Mutating an antibody Fv against a bacterial ferredoxin-type protein

The target is a bacterial 2Fe-2S ferredoxin-type domain-containing protein: MSDLEFQKRTVKIKLYAEEHSFDVEPDETILQAAMNEGLDPPFSCQIGICTTCRAMLKSGKVEMEERDGLTDDEIEEGYVLTCQSHPLTDDVYVDYDV

The starting Fv, its heavy (HC) and light (LC) chains each numbered sequentially: VH: QVQLVQSGAEVKKPGASVKVSCKAFGYTLTRNLMHWVRQAPGQGLEWVGWIAPRSDITKYAQKFQGRVTMTRDTSISTAYMELSRLRSDDTAVYYCARLVLLPYGVALDVWGQGTMVTVSS VL: DIQMTQSPSSVSASVGDRVTIACRASQDIGIFLNWYQQRPGKAPQLLIYAASRLQSGVPSRFSGSGSGTDFTLTINSLQPEDFATYYCQQAYTTTLTFGGGTKLEIK

Predicted structure:
């Protein structure tokens, strides 16, 4: 993982039937930024070994620090671990309600 | 070095309001939820609520709903808790504490020194 | 709200003793359980997070265990500075709740 590849980006999430948009700082994950907005996304381990923080990536690209909690099939379906995810593009949209 | 420094002790009459401040040093108040916890003399810890660092979102314990307001001023790195319509059973030490994300959880890692609020006639 | 029940409410022990404090949650909270130490006249300090993980600078004589609804804090060789009140606190939701506390008195 390269620290030089992350930029401050706005992401959109769907959580509990509502959509939210917020900035993710270069040193934050999507989960961390959502928590700093006062949202209540699901999480457990925060180190990438479980799936509690997973969401479906509907658009954009992310980089995950660790992804061992997801099966290869889940990754192919578009699931990401938001506790490990950094947005790489400006159009990231993740859906927790899937 | 992260520190939270709170305003001084207050003495209030029933029916008044109090506003306690919590100034942050060593980190940017745009990160971490700020929690408020109180402790009546000789009693345990009681959660009051939290304020988000980047939005207007707050959450209050049910017993304080309608009487507590939490705000912040990021330009001076200060969070506030205001409690209105004070009663004698609001006499307590009020703490601010920041919530940190840790592997496998969250915790209140840094606490202010506490502010004694005394409500007496 | 998730209710946290601590027992005992107080315990008296000697230096060198092994002390165990229990905490029970009203629902399954996984490992999202923290322990705090509060010395007289001081603010609480984080001792253990995630049921069993020691905060930086906490002596290894402290340990935590449990998951789900039942948790314990253990001090394996009680020292004079361990005279304090101990609180468990659920962190499963952002609406935190604390146990009633356990006062540890040194004989």
């Amino acid at each position: 993982m390269s620290d030089l590849e992350f930029q401050k980006r706005t992401v959109k999430i769907k959580l509990y039937a509502e959509e939210h948009s917020f900035d993710v700082e270069p040193d934050e994950t999507i989960l961390q930024a959502a928590m700093n907005e006062g949202l209540d996304p699901p999480f457990s381990c925060q180190i990438g070994i479980c799936t509690t923080c997973r969401a479906m990536l509907k658009s954009g690209k992310v980089e995950m620090e660790e992804r061992d909690g997801l099966t290869d099939d889940e990754i192919e379906e578009g699931y990401v671990l938001t506790c490990q995810s950094h947005p790489l593009t400006d159009d990231v949209y993740v859906d927790y309600d899937v | 070095q992260v520190q939270l420094v709170q305003s001084g002790a207050e003495v209030k009459k029933p029916g008044a309001s109090v506003k306690v401040s919590c100034k942050a040093f060593g980190y940017t108040l745009t990160r971490n939820l700020m929690h408020w916890v109180r402790q009546a003399p000789g009693q345990g810890l009681e959660w009051v609520g939290w304020i988000a660092p980047r939005s207007d979102i707050t959450k209050y314990a049910q017993k304080f709903q309608g009487r507590v307001t939490m705000t912040r001023d990021t330009s001076i790195s200060t969070a506030y808790m205001e409690l209105s319509r004070l009663r004698s059973d609001d006499t307590a030490v009020y703490y601010c504490a920041r919530l940190v994300l840790l592997p496998y959880g969250v915790a209140l890692d840094v606490w202010g020194q506490g502010t004694m609020v005394t409500v007496s006639s | 709200d998730i209710q946290m029940t601590q027992s005992p409410s107080s315990v008296s022990a000697s230096v060198g003793d092994r002390v165990t404090i229990a905490c029970r949650a009203s629902q399954d909270i996984g490992i999202f359980l923290n322990w705090y130490q509060q010395r007289p006249g001081k603010a609480p300090q984080l001792l253990i997070y995630a049921a069993s993980r020691l905060q930086s600078g906490v002596p290894s004589r402290f340990s935590g265990s449990g998951s789900g609804t039942d948790f314990t804090l253990t001090i394996n060789s009680l020292q004079p500075e361990d005279f304090a009140t101990y609180y468990c606190q659920q962190a499963y939701t952002t609406t935190l709740t604390f146990g009633g506390g356990t006062k540890l008195e040194i004989k």

All structures here are modelled, and every effect on binding is predicted from those models rather than measured.

1. Does HC W50N+P53Q+R54H enhance binding to the target? No, it greatly reduces predicted binding. In the starting design, our first template, HC W50 rests on target G38, HC P53 on target N36, and HC R54 forms a salt bridge with target E28. The variant cannot be placed reliably, so disruption of these contacts is only a possible cause.

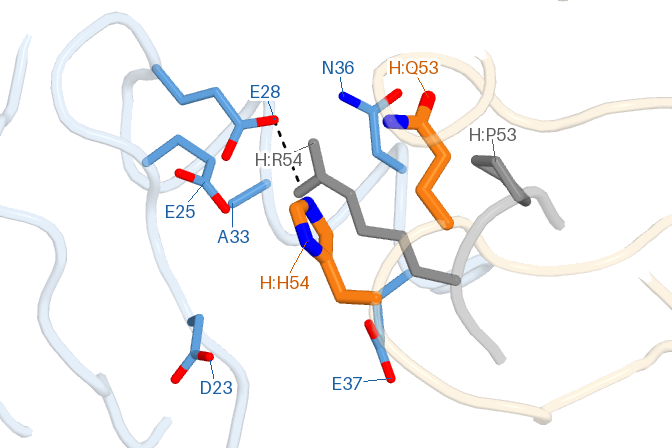
HC R54H+P53Q near target E28, N36 and E37, with old side chains gray, new ones orange and target residues blue. In every panel, a dashed line is a polar contact in that particular model; the text counts only contacts that most of the models share.

2. Where does HC L101F + LC R53N+T94Q land relative to the template? Above it in predicted binding. HC F101 keeps the leucine's contacts with target Q32 and M35 and trades Q46 for N36, settling against the helix. LC Q94, longer than threonine, hydrogen-bonds to the target's L39 backbone and lies against D40. Either could explain the gain, while LC position 53 makes no lasting contact. This variant becomes the template.

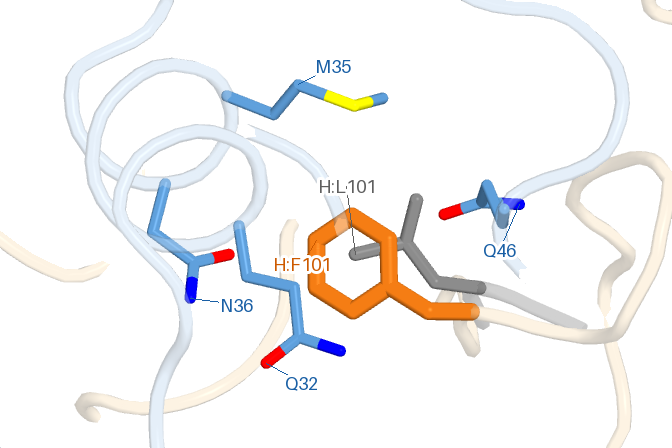
HC L101F among target Q32, M35, N36 and Q46.

3. Is binding gained or reduced with HC N32S+S55K+L102H? Sharply reduced, the prediction says. In the template, HC N32 grazes target N36, HC S55 bonds to the target's E37 backbone, and the HC L102 backbone bonds to target Q46. No dependable structure emerges to show which mutation does the harm.

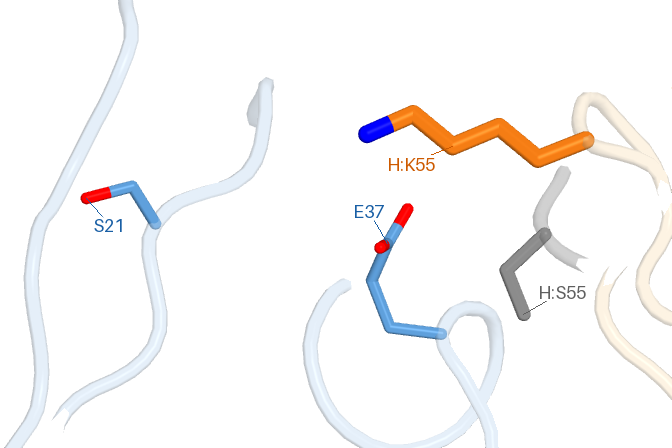
HC S55K beside target S21 and E37.

4. In which direction does HC L33F+P53A+Y104E move binding? Downward: predicted binding deteriorates greatly. The template's HC Y104 lies against target C45, I47 and I49, a largely nonpolar patch that probably suits a ring better than a charged glutamate. The variant's placement is uncertain, though, and the other mutations, near target N36, may contribute.

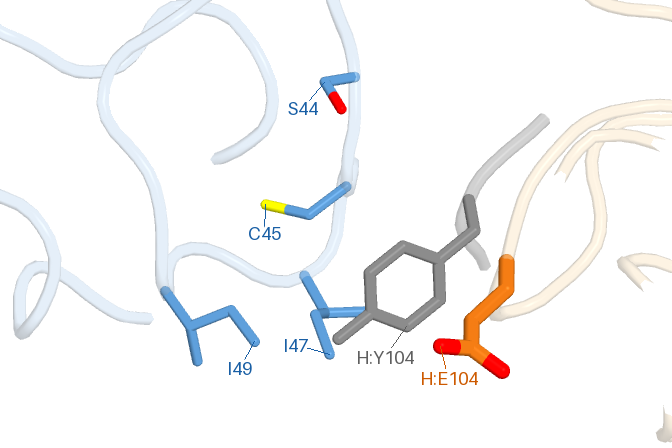
HC Y104E with target S44, C45, I47 and I49.

5. Does HC I57L + LC F32Y give better affinity than the template has? No, poorer predicted affinity. HC L57 touches target G38 as isoleucine does. LC Y32 adds a hydrogen bond to target S44 but gives up contact with F43, perhaps a poor exchange, although this round does not separate the mutations.

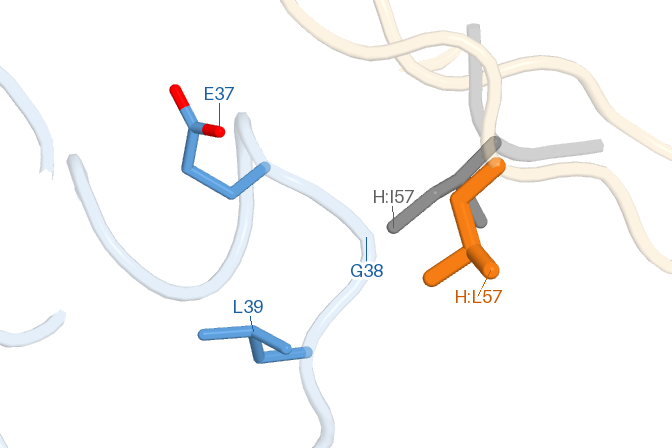
HC I57L near target E37, G38 and L39.

6. Might HC S55N+I57R make this a weaker binder? Not weaker; it is predicted to be stronger, in fact. HC N55 keeps serine's bond to the target's E37 backbone and adds one to that side chain. HC R57 also bonds to the E37 backbone and extends its contact from target G38 to L39. A fuller hold on the helix end plausibly helps, and both mutations enter the template.

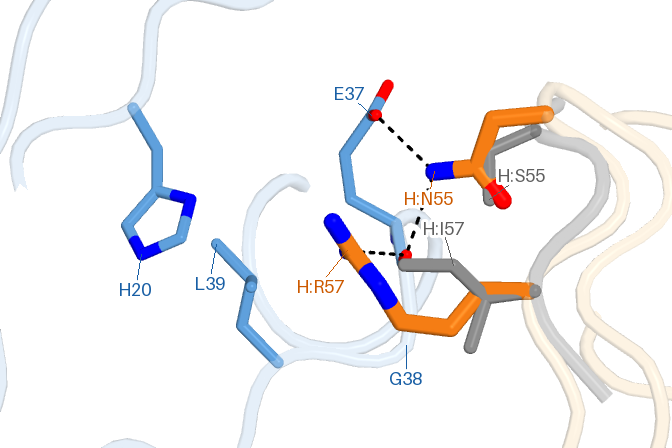
HC S55N+I57R around target E37, G38 and L39.

7. Does HC R31E+N55V+Y104R enhance binding? No, computed binding falls steeply, and the variant has no trustworthy placement. Each mutation has a possible cost: HC E31 reverses a charge paired with target D27, HC V55 lacks the amide that bonds to target E37, and HC R104 brings charge to the patch around target I47.

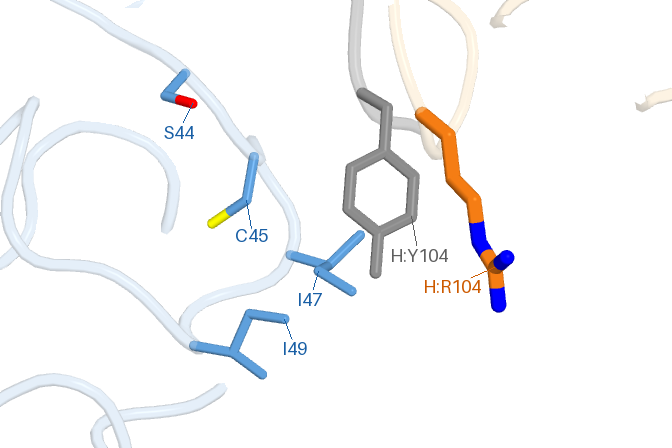
HC Y104R, laid onto the template's pose, near target C45, I47 and I49.

8. Where does HC R54K+V100E+L102K land against the template? Below it in predicted binding. HC K54 retains the salt bridge to target E28 and reaches the D23 backbone, but loses arginine's contact with N36 and E37. HC K102 preserves the backbone bond to target Q46, and HC position 100 stays out of steady contact. The lost packing may matter, as may the added charges.

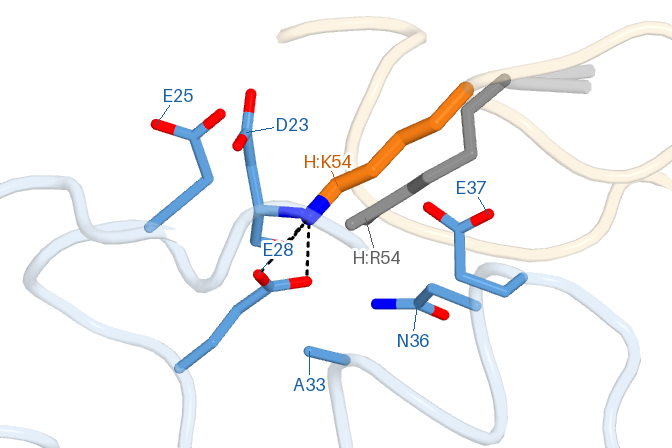
HC R54K among target D23, E28, N36 and E37.

9. Is binding gained or reduced with HC L29F+R57I + LC F32N+A91S? Gained, by prediction. The mutated residues' contacts do not explain why: HC I57 surrenders arginine's hold on target E37 to L39, LC N32 leaves target S44, and the other two have no stable contact. The benefit may be indirect, since HC R31 now touches target E28, HC R54 bonds to the target's D23 backbone, and HC V106 meets target F43. All four mutations carry forward.

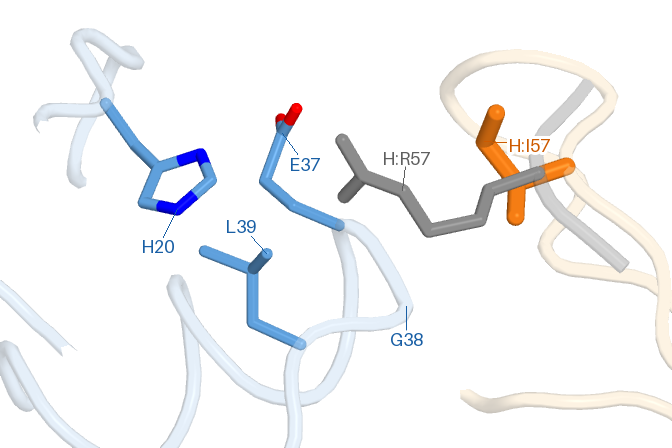
HC R57I near target E37, G38 and L39.

10. Which way does binding move with HC N32D+R54T+L102F+Y104H? Steeply downward in the prediction. Threonine cannot reproduce the salt bridges from HC R54 to target E28 and E37, and HC H104 offers less nonpolar surface for target I47 and I49. Both explanations are inferences, because the variant's binding geometry is unresolved.

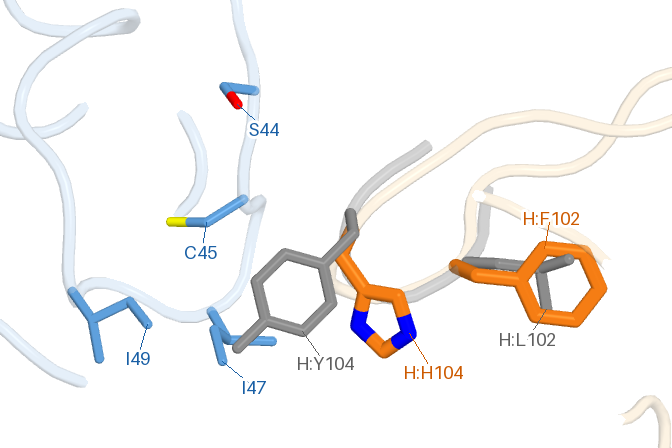
HC Y104H+L102F, laid onto the template's pose, with target C45, I47 and I49.

11. Does HC N55P+F101W improve on the template's affinity? No, predicted affinity is far poorer, with no reliable bound structure. Proline removes the amide through which HC N55 holds target E37 and constrains the loop. Tryptophan may also be too bulky where HC F101 meets target Q32, M35 and N36.

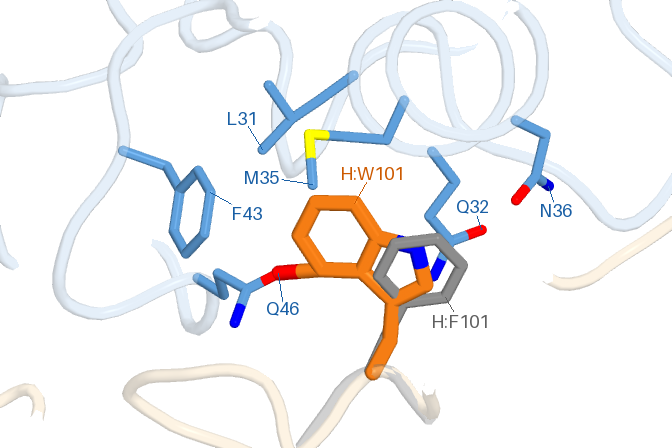
HC F101W among target Q32, M35, N36 and F43.

12. Could HC N55H+F101S weaken the binder? Yes, it is predicted to be much weaker. The new contacts are uncertain, but HC S101 is probably too small to cover the target helix around M35, and HC H55 may not match asparagine's bonding to target E37.

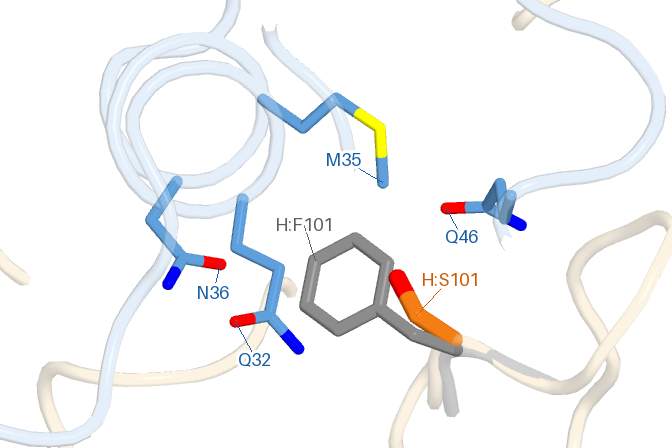
HC F101S with target Q32, M35, N36 and Q46.

13. Does HC R31D+I57R enhance binding? No, it reduces predicted binding. HC R31 forms a salt bridge with target D27, whereas aspartate puts a negative charge close to both D27 and E28. Repulsion probably outweighs any benefit from HC R57 regaining its bond to the target's E37 backbone.

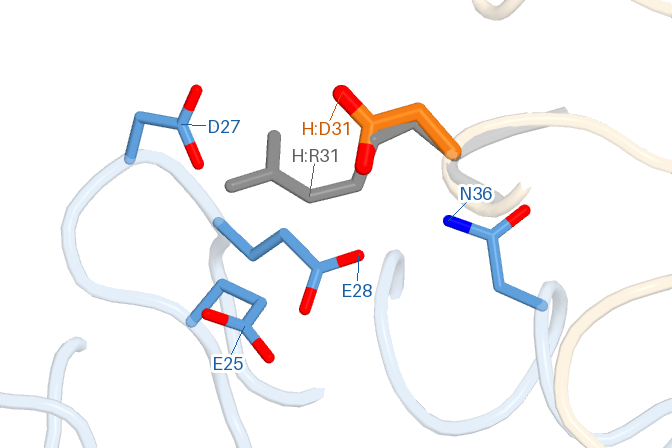
HC R31D beside target E25, D27, E28 and N36.

14. Where does HC F101L+Y104G + LC Q94N stand relative to the template? Far below it in computed binding. HC G104 keeps the backbone bond with target C45 but loses the ring's packing against C45, I47 and I49, a likely major cost. Meanwhile, HC L101 trades target N36 for F43 and Q46, and LC N94 bonds to target G38 and D40 instead of L39.

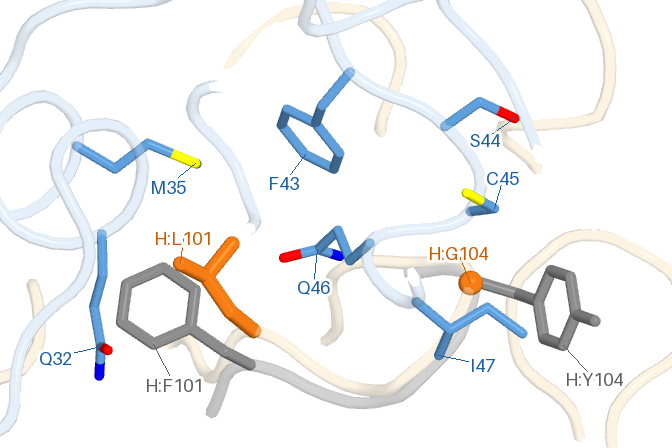
HC F101L+Y104G with target Q32, M35, C45 and I47.

15. Is binding gained or reduced with HC R31K+L33Y+L102G+Y104N? Greatly reduced, in the model. The variant cannot be positioned with confidence. Losing the HC Y104 ring again is one plausible cause, and tyrosine might crowd the spot where HC L33 touches target N36.

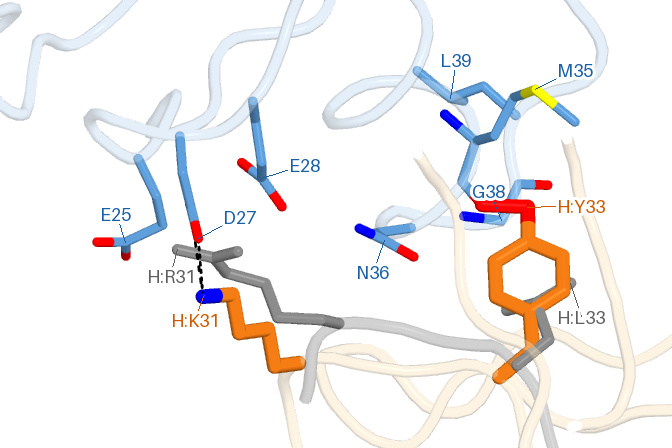
HC R31K+L33Y near target D27, E28, M35 and N36.

16. In which direction does HC F29L+I57R+L99Y + LC Q94N shift binding? Downward: predicted binding deteriorates. HC R57 bonds to the target's E37 backbone, and HC positions 29 and 99 make no persistent contact. As in round 14, the shorter LC N94 exchanges its bond to target L39 for bonds to G38 and D40, while HC P103 loses target I47. This could reflect a less favorable seating of the binder.

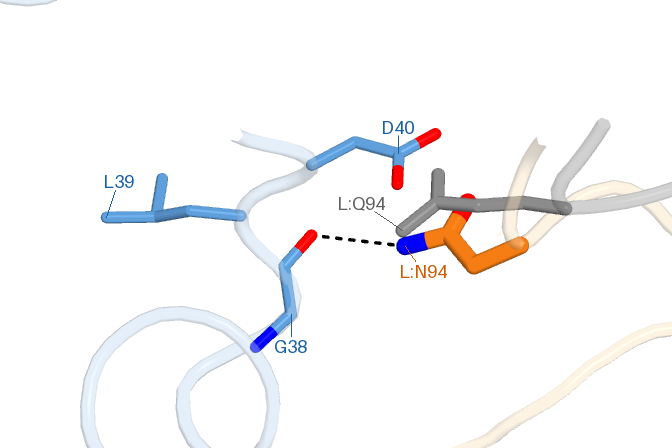
LC Q94N beside target G38, L39 and D40.

17. Does HC R54K+F101L+L102K+P103D give better affinity than the template? No, much poorer affinity is expected. HC K54 keeps the salt bridge to target E37 but not E28, and HC L101 loses target N36. HC D103 gains a backbone bond with target Q46 but leaves I47, while HC Y104 loses its bond to target C45. The damage appears spread across the interface.

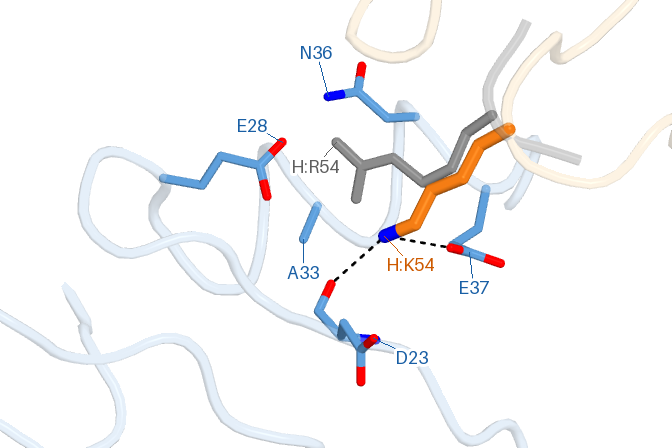
HC R54K with target D23, E28, N36 and E37.

18. Would HC R31H+N55S+F101L+V106P make a weaker binder? Yes, a weaker one is predicted. HC H31 loses the salt bridge to target D27, HC S55 the bond to the target's E37 side chain, and HC L101 the contact with target N36. HC P106 still touches target F43, but neighboring HC G105 no longer bonds to target Q46. These losses probably add up.

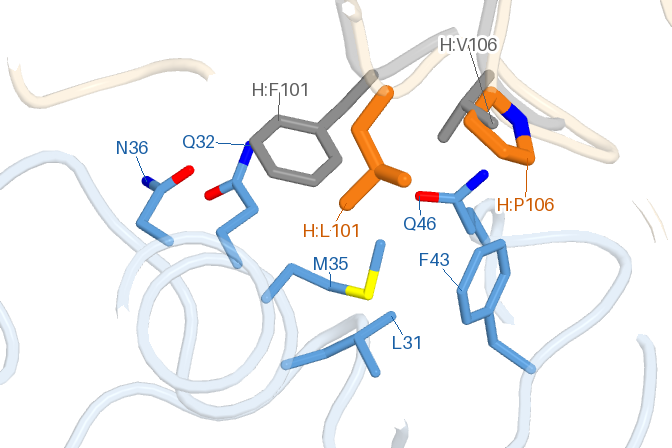
HC F101L+V106P among target Q32, M35, F43 and Q46.

The best design is the template from round 9, predicted to bind far better than the start. It carries HC L29F+S55N+L101F + LC F32N+R53N+A91S+T94Q, with HC position 57 back at isoleucine.

Its sequence is: VH: QVQLVQSGAEVKKPGASVKVSCKAFGYTFTRNLMHWVRQAPGQGLEWVGWIAPRNDITKYAQKFQGRVTMTRDTSISTAYMELSRLRSDDTAVYYCARLVFLPYGVALDVWGQGTMVTVSS VL: DIQMTQSPSSVSASVGDRVTIACRASQDIGINLNWYQQRPGKAPQLLIYAASNLQSGVPSRFSGSGSGTDFTLTINSLQPEDFATYYCQQSYTQTLTFGGGTKLEIK

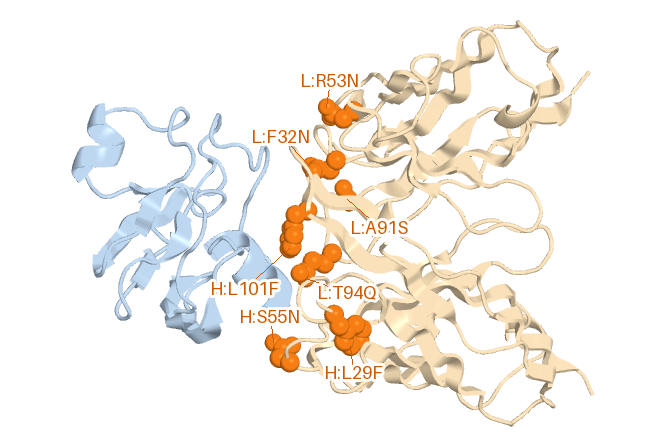
The whole final complex, with the target pale blue, the binder pale orange and side chains that differ from the start as orange spheres.

Because every round combines mutations, preferences at single positions remain inferences. Facing the target's acidic D27, E28 and E37, the predictions favor arginines at HC 31 and 54. They favor amides around the helix end: HC N55 for target E37, and LC Q94 for the target's L39 backbone. Aromatic rings suit HC 101, against target Q32, M35 and N36, and HC 104, against target C45, I47 and I49, with phenylalanine and tyrosine respectively faring best. HC W50, P103 and V106 add nonpolar contact, while the backbone of HC 102, 104 and 105 bonds to target C45 and Q46.

The predictions disfavor an acidic residue at HC 31, replacing HC R54 or Y104, and moving away from phenylalanine at HC 101. They also caution against accepting a new hydrogen bond at the cost of existing packing.